A tryptophan projects from a β-strand of the bacterial BrnT family toxin, offering a broad aromatic face to an antibody Fv. The site around it includes neighboring strands, a proline-containing loop and an acidic C-terminal segment.

The target sequence is: MNGSRQLHFEWDAGKALSNVHKHGVAFTLAASVFRDPRIQTMFDEDHSNGEERWIASGLAANGMLLVVVYTWTEVDPINVNVRIISARKATAAEEDAYEDSL

The starting Fv is: VH: EVQLVQSGAEVKKPGASVKVSCKASGYTFFAGGMHWVRQAPGQGLEWIGYITLINDATTYRRKFQGRVTMTADTSTSTVYMELSSLRSEDTAVYYCARQDQGSRRRYVLAYWGQGTLVTVSS VL: DVQVTQSPSSLSASVGDRVTITCRSSQSLSSRRGSNGFSWYLHKPGKAPQLLIYEVSKLESGVPDRFSGSGSGTDFTLTISSLQPEDFATYYCQQYAKGTSTFGQGTKVEIK

Structure prediction before any mutation:
Amino acid sequence: MNGSRQLHFEWDAGKALSNVHKHGVAFTLAASVFRDPRIQTMFDEDHSNGEERWIASGLAANGMLLVVVYTWTEVDPINVNVRIISARKATAAEEDAYEDSL
Amino acid sequence: EVQLVQSGAEVKKPGASVKVSCKASGYTFFAGGMHWVRQAPGQGLEWIGYITLINDATTYRRKFQGRVTMTADTSTSTVYMELSSLRSEDTAVYYCARQDQGSRRRYVLAYWGQGTLVTVSS
Amino acid sequence: DVQVTQSPSSLSASVGDRVTITCRSSQSLSSRRGSNGFSWYLHKPGKAPQLLIYEVSKLESGVPDRFSGSGSGTDFTLTISSLQPEDFATYYCQQYAKGTSTFGQGTKVEIK
Repeated sequence: MNGSRQLHFEWDAGKALSNVHKHGVAFTLAASVFRDPRIQTMFDEDHSNGEERWIASGLAANGMLLVVVYTWTEVDPINVNVRIISARKATAAEEDAYEDSL
Repeated sequence: EVQLVQSGAEVKKPGASVKVSCKASGYTFFAGGMHWVRQAPGQGLEWIGYITLINDATTYRRKFQGRVTMTADTSTSTVYMELSSLRSEDTAVYYCARQDQGSRRRYVLAYWGQGTLVTVSS
Repeated sequence: DVQVTQSPSSLSASVGDRVTITCRSSQSLSSRRGSNGFSWYLHKPGKAPQLLIYEVSKLESGVPDRFSGSGSGTDFTLTISSLQPEDFATYYCQQYAKGTSTFGQGTKVEIK
């Protein structure tokens, strides 16, 4: 059910290019994680330095489990800006955690 | 301070529906999700289901599938649980509950609402 | 189909007693990291349940250290080392697997 809220994805182009080089993950693929009905989100205390950062774990459109660092800004009751900061493949431990939460 | 405040007690006849609300404050609403748990008189706790708040995806215990609907309203930070085709055995206190926003363990229910008594009687 | 059997169903104890409550799961939840998805809650009439212990043995913030949890495989234990007046309540264990959660039947702890 997604009749009341729209996510608008944005990112720094340089970070997106760097992320592909470093992790092999395009931010466009990372955005697809937000459609996973089993998505898990949490506050990123370790990297909330001057801004609040969040972590999402979820299956991307290609079936890969990703870990995505992002910010969440509610522009108005309907529109949310999601700025993607980094994205990578989940580790084995993170895969176990995702499967346990199912 | 995290708070979950639920709607008041309801009395319903068999066959009716009930919609219980849970208003959240003290944390980022979209983070994680909301569980519903009930306790019938003289019985233990029974998990009903879960809604993921970032995308409104739901998971229901099989016995409730088809009778329960969970929804969220981001503008009021409120989650709803609607249970239809009520029977006398649905008489229970219904709780909303959730994980802490810094926890990856969705079933570790750190915060609970005060409960809503739903009475189904002929 | 994970079932959790909690015992005893009730007990009477005095302030200062050591109290032990057990739960047995019908299936061992596999944890590749050695942790089990197992929690303990306290519930008093007219109040919301309160989380005490999560991940078998981790104490929730603000919960007194007289509460402890242990166990592995299918057998799990909550221990109250020295029962206090405020500990008279019903206690529930919780186990979770594959998108569901299962609570034990509860153990009512009553003052003698």

All structures and binding changes described here are computational predictions rather than observations. Antibody residues are marked heavy or light and numbered sequentially along each chain; residues with neither mark belong to the target.

At the start, heavy T28, F30 and A31 gather around that tryptophan, target W54. Heavy CDR2 covers target F34 to I39, heavy CDR3 runs beside the strand from Q40 to F43, and the light chain meets the C-terminal segment. Each round modifies the baseline, the best design so far.

Round 1 combines heavy F30Y and heavy I54P, and ranks worse than the starting design. The tyrosine keeps target W54 and W72 but exchanges Y70 for E74. The proline retains F34 and W72, trades I39 for T41 and makes a backbone hydrogen bond to R5. Backbone hydrogen bonds from heavy L53 and heavy R104 disappear. Proline may distort the loop, though either substitution could be responsible, and neither is kept.

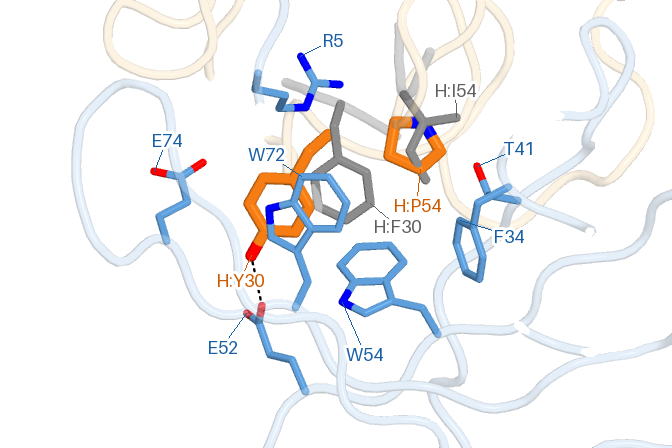
Heavy I54P and F30Y, with old side chains in gray, new ones in orange and target residues, including F34, W54 and W72, in blue. These views use one predicted model apiece and draw its polar contacts as dashes; the description keeps to bonds found in a majority of the models.

In round 2, heavy Y107N with light T100E is expected to enhance affinity. The tyrosine rests against target S101, whereas the asparagine hydrogen-bonds to its backbone, suggesting that a small amide suits this polar tail. Light position 100 goes from grazing L102 to having no stable partner. Heavy R104 exchanges its hydrogen bond to Q40 for one to S57, and heavy D56 loses a salt bridge to R5. Both substitutions enter the baseline, their separate contributions unresolved.

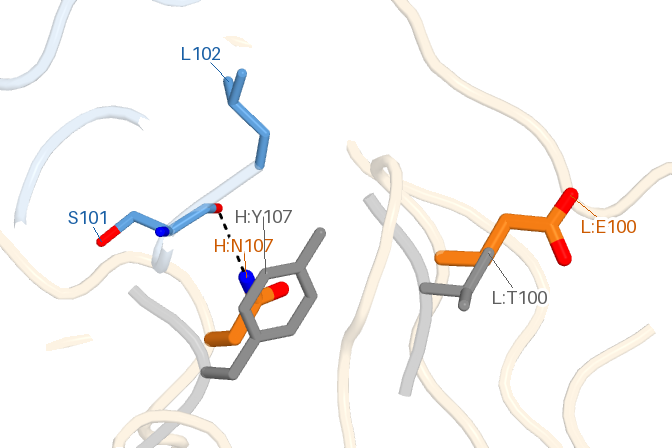
Heavy Y107N and light T100E beside target S101 and L102.

Round 3, light R32E plus light Y96P, leaves the ranking about level. Reversing the charge removes a salt bridge to target D96, while the proline settles against L102. The pose shifts, bringing heavy H35 onto L102 and drawing heavy R104 away from M42 and S57. The new packing may offset the losses, and the baseline stands.

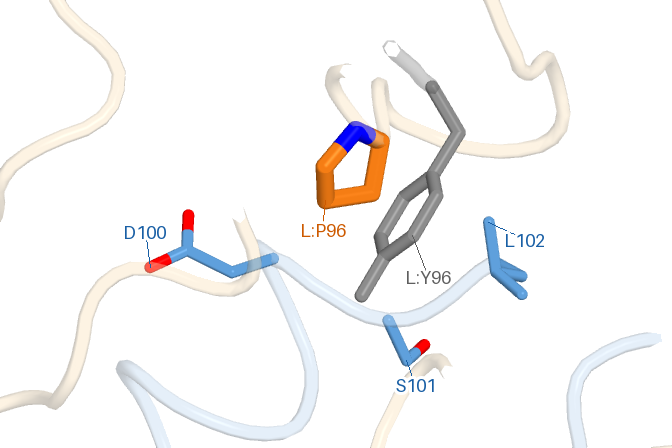
Light Y96P with target D100, S101 and L102.

The calculation strongly disfavors round 4, heavy I54D with heavy R104Q. In the baseline, the isoleucine lies among target F34, I39 and W72, and the arginine stretches over Q40, T41 and M42. The variant cannot be placed reliably, so its contacts are unknown. Burying a carboxylate among hydrophobic side chains is a plausible cost, although losing the arginine may also matter. Both are discarded.

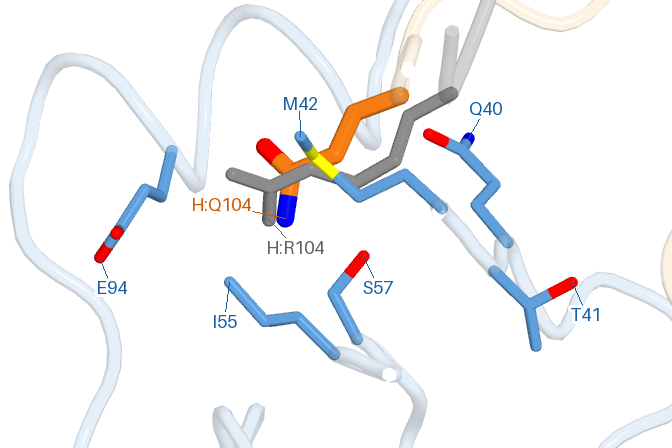
Heavy R104Q near target Q40, T41, M42 and S57.

Heavy Q99N, in round 5, is predicted to be roughly neutral and is not adopted. Shortening the side chain by one methylene removes a marginal contact with target T41. Elsewhere, hydrogen bonds to S57 and L102 lapse while heavy T59 gains packing against L102. The glutamine itself appears to contribute little.

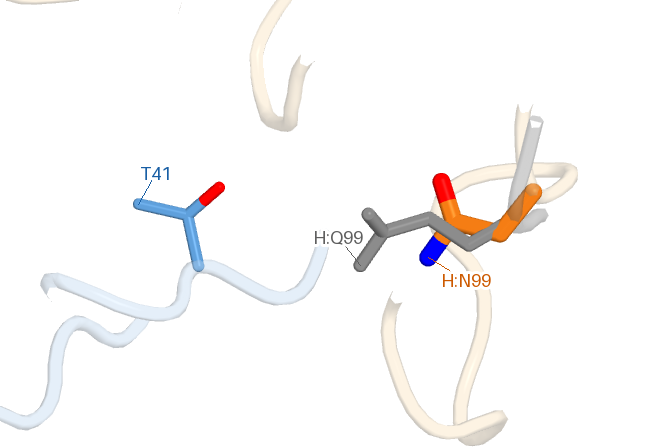
Heavy Q99N beside target T41.

Round 6 pairs heavy L53W with heavy N55Q and is expected to reduce affinity sharply. The leucine has no persistent target contact, but the asparagine hydrogen-bonds to the backbone of target D36. No dependable binding arrangement emerges for the variant. A longer amide could overshoot its partner, or the bulky indole could crowd the loop; the pair is dropped without settling which.

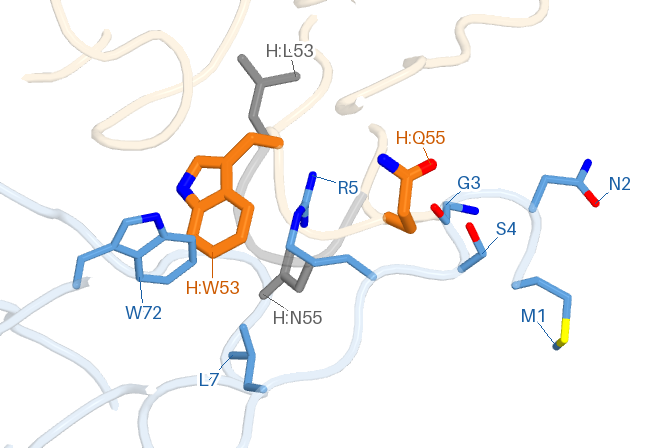
Heavy N55Q and L53W laid onto the earlier design's pose, near target M1 to R5, L7 and W72.

Light N36K, the sole substitution of round 7, is favored by the calculation and carried forward. The asparagine only brushes target D100, whereas the lysine residue hydrogen-bonds to it through its own backbone. Positive charge may also suit this acidic segment, although no salt bridge appears. Target L102 gains contacts with heavy W47 and heavy R106 and loses its backbone bond to light K98, which now sits near the like-charged target R38. The benefit may therefore be spread across the tail.

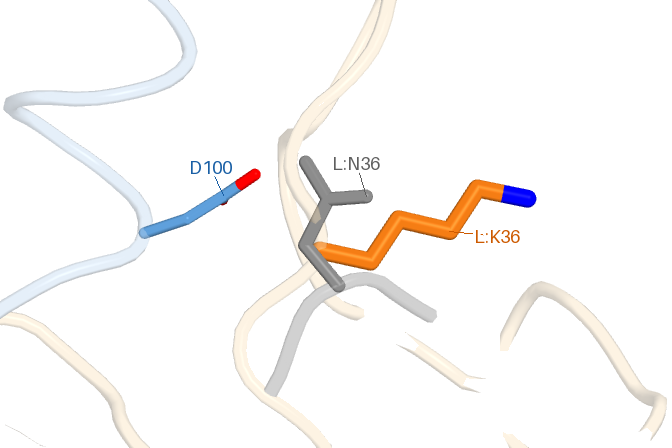
Light N36K next to target D100.

Round 8 introduces heavy A31P, which is inferior by the score. Proline preserves the alanine's contact with target W54 and adds T41, but neighboring heavy G32 loses its backbone hydrogen bond to T41. Heavy W47 and Y50 also leave L102, while heavy R105 gains a salt bridge to D100. The ring probably restricts a backbone that needs to hydrogen-bond, so alanine stays.

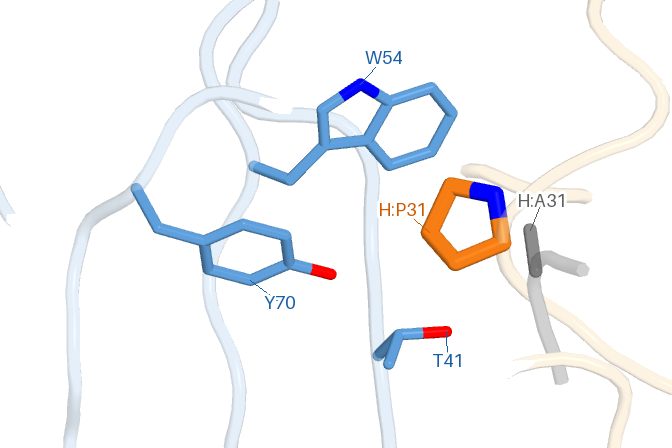
Heavy A31P with target T41, W54 and Y70.

Heavy N55P and light S35D together rank far worse in round 9 and are rejected. The baseline asparagine bonds to the backbone of target F34 and D36, and the serine lies at the edge of D100. The variant's placement is uncertain, but chemistry suggests two liabilities: proline cannot donate a hydrogen bond, and aspartate brings negative charge toward an acidic tail.

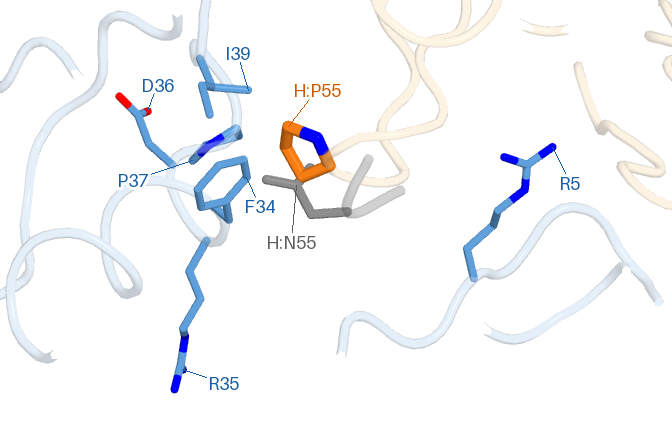
Heavy N55P beside target R5, F34 to P37 and I39.

In round 10, heavy N107F is expected to hurt. Phenylalanine still lies against target S101 but cannot reproduce the asparagine's hydrogen bond, which in this baseline goes to the backbone of D100. Heavy Y50 and heavy R104 also lose packing. This single substitution supports the inference from round 2 that an amide suits the position better than an aromatic ring, and asparagine remains.

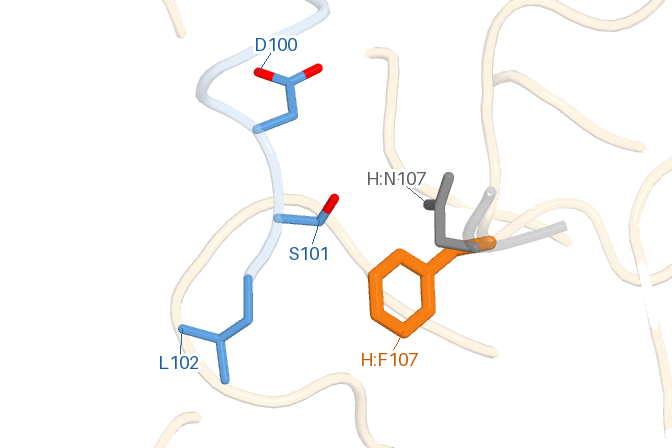
Heavy N107F alongside target D100, S101 and L102.

Round 11, heavy R105N, makes no appreciable difference to the score. The arginine has no regular partner, and the asparagine gains a hydrogen bond to target D100. Nearby hydrogen bonds rearrange, however, and heavy R104 lifts away from Q40 and T41. Gains and losses within the loop seem to cancel, leaving the baseline unchanged.

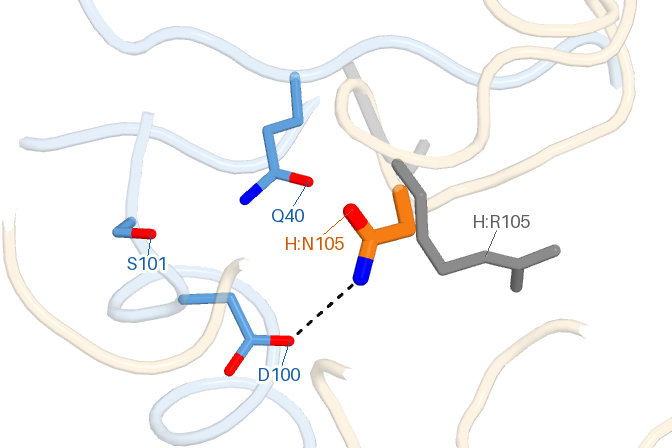
Heavy R105N with target Q40, D100 and S101.

Heavy D56I with light A97M is disfavored by the calculation in round 12. In the current baseline, the aspartate hydrogen-bonds to target S4 and forms a salt bridge with R5; isoleucine merely rests against G3. The methionine only skims L102, which loses its packing with heavy W47 and Y50. Either the lost polar contacts or the disturbed tail could explain the result, and neither substitution is retained.

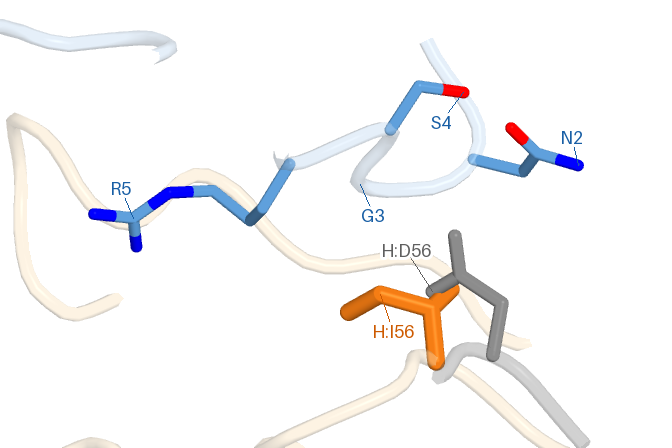
Heavy D56I near target N2, G3, S4 and R5.

Round 13 makes heavy N55S and heavy A57D, a pair expected to hurt considerably. Serine loses the asparagine's bonds to the backbone of target F34 and D36, presumably because it is too short. Aspartate keeps the alanine's contact with P37 but sets a charge against a nonpolar ring. New salt bridges from heavy CDR3 to E94 and D100 apparently do not compensate, and the baseline holds.

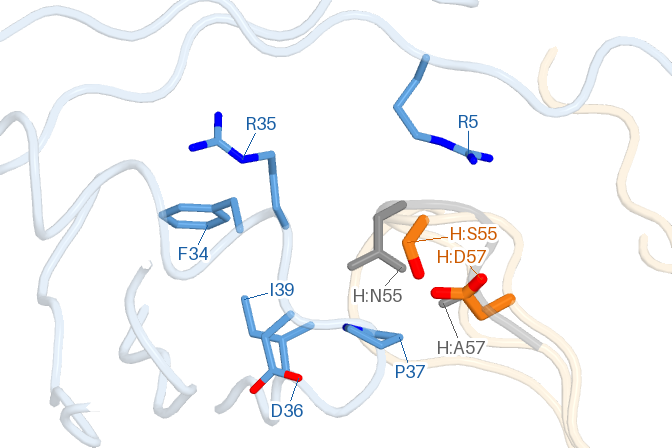
Heavy N55S and A57D around target F34, D36 and P37.

Heavy R104L plus light G37V ranks worse in round 14. Leucine covers target Q40, T41 and M42 as arginine does, but gives up the hydrogen bond to S57 without reaching anything new. Valine presses against D100, and contacts along the tail reorganize, with heavy W47 and Y50 leaving L102. The cost cannot be assigned to one substitution, and both are set aside.

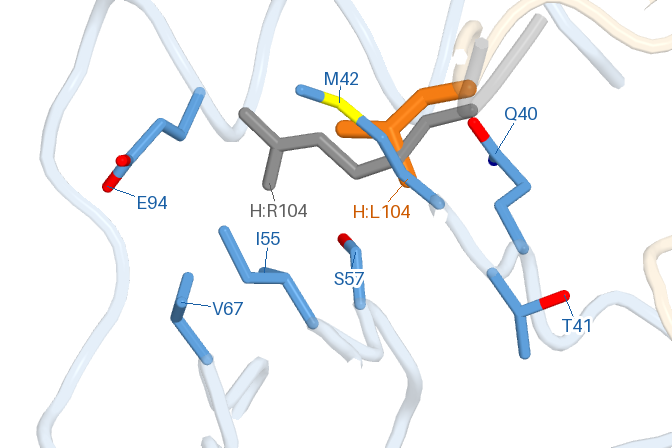
Heavy R104L with target Q40 to M42, I55 and S57.

In round 15, heavy F30Q with heavy N55D is markedly inferior by the score and is not kept. The baseline phenylalanine contacts target R5, W72 and E74, while the asparagine bonds to the backbone of F34 and D36. No trustworthy complex is obtained for the variant. Glutamine may sacrifice aromatic packing, and aspartate, though shaped like asparagine, lacks a side-chain donor for backbone carbonyls.

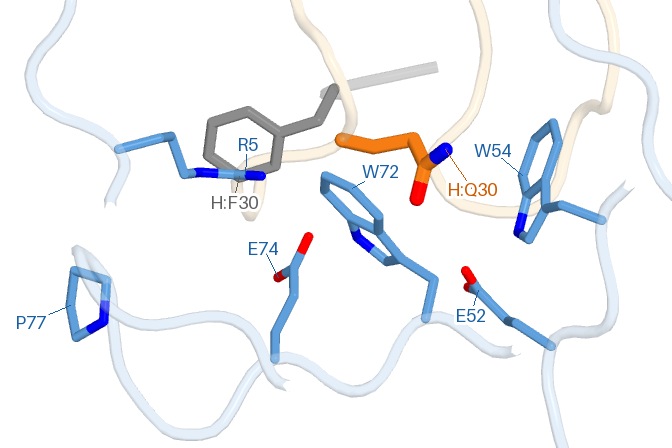
Heavy F30Q among target R5, W54, W72 and E74.

Round 16 combines heavy R104F with light S30L and is expected to enhance affinity. Phenylalanine gives up the hydrogen bond to target S57, but keeps Q40, T41 and M42 and extends its packing over I55, A56 and S57. Adjacent heavy R106 gains hydrogen bonds to R38 and Q40. Light position 30 loses a glancing contact with D100. A flat ring spanning both strands is the likelier source of the gain, although it is not tested alone. Both substitutions join the baseline.

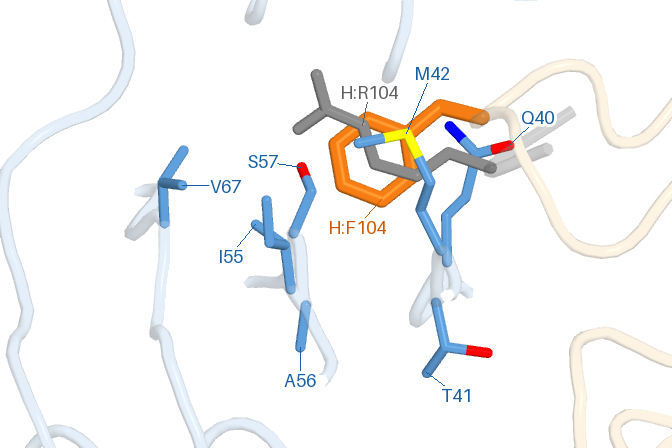
Heavy R104F with target Q40 to M42 and I55 to S57.

Heavy Q101L ranks about even with the baseline in round 17 and is not taken up. Side-chain packing moves from target F43 to W54, while the backbone-to-backbone hydrogen bond with F43 persists. That bond is available to either residue, which may explain the tolerance.

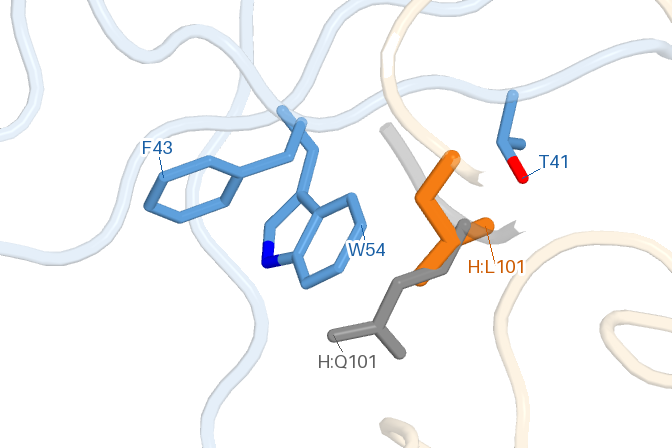
Heavy Q101L near target T41, F43 and W54.

The best design overall is that of round 16, which carries heavy R104F and Y107N with light S30L, N36K and T100E. It ranks far better than the start, and its interface is predicted with confidence.

Its sequence is: VH: EVQLVQSGAEVKKPGASVKVSCKASGYTFFAGGMHWVRQAPGQGLEWIGYITLINDATTYRRKFQGRVTMTADTSTSTVYMELSSLRSEDTAVYYCARQDQGSFRRNVLAYWGQGTLVTVSS VL: DVQVTQSPSSLSASVGDRVTITCRSSQSLLSRRGSKGFSWYLHKPGKAPQLLIYEVSKLESGVPDRFSGSGSGTDFTLTISSLQPEDFATYYCQQYAKGESTFGQGTKVEIK

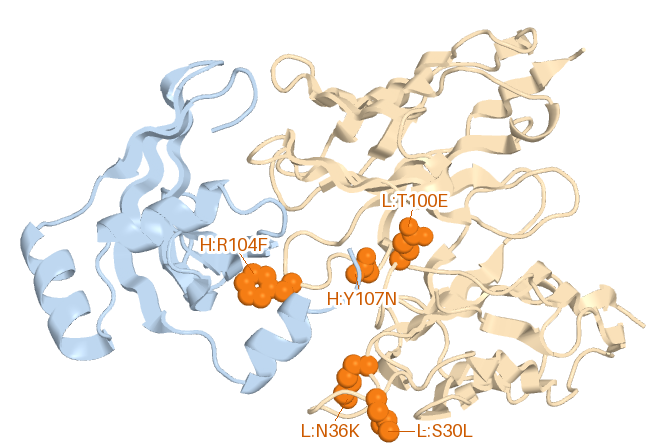
The final complex, with the target in pale blue, the binder in pale orange and side chains that differ from the start as orange spheres.

The predictions favor a binder that combines nonpolar packing with hydrogen bonds to this target's exposed backbone. The packing comes from phenylalanine at heavy 30 against target W54 and W72, isoleucine at heavy 54 among F34, I39 and W72, and an aromatic ring at heavy 104 across the strands bearing M42 and I55. Short amides suit heavy 55, facing target F34 and D36, and heavy 107, facing the tail. Every variant that replaces heavy N55 ranks far worse, although each carries a second substitution. Heavy G32 and heavy 101 hold the strand at T41 and F43 through their backbones, with either glutamine or leucine acceptable at heavy 101.

Near the acidic segment, the predictions favor lysine at light 36. Light R32 and R33 supply salt bridges there, though the former can be lost without net cost alongside light Y96P. The changes to avoid are proline at heavy 31 and an aromatic ring at heavy 107. On the less direct evidence of paired substitutions, it is also best to keep proline and new negative charges out of the heavy CDR2 contact positions, and to retain the aspartate at heavy 56.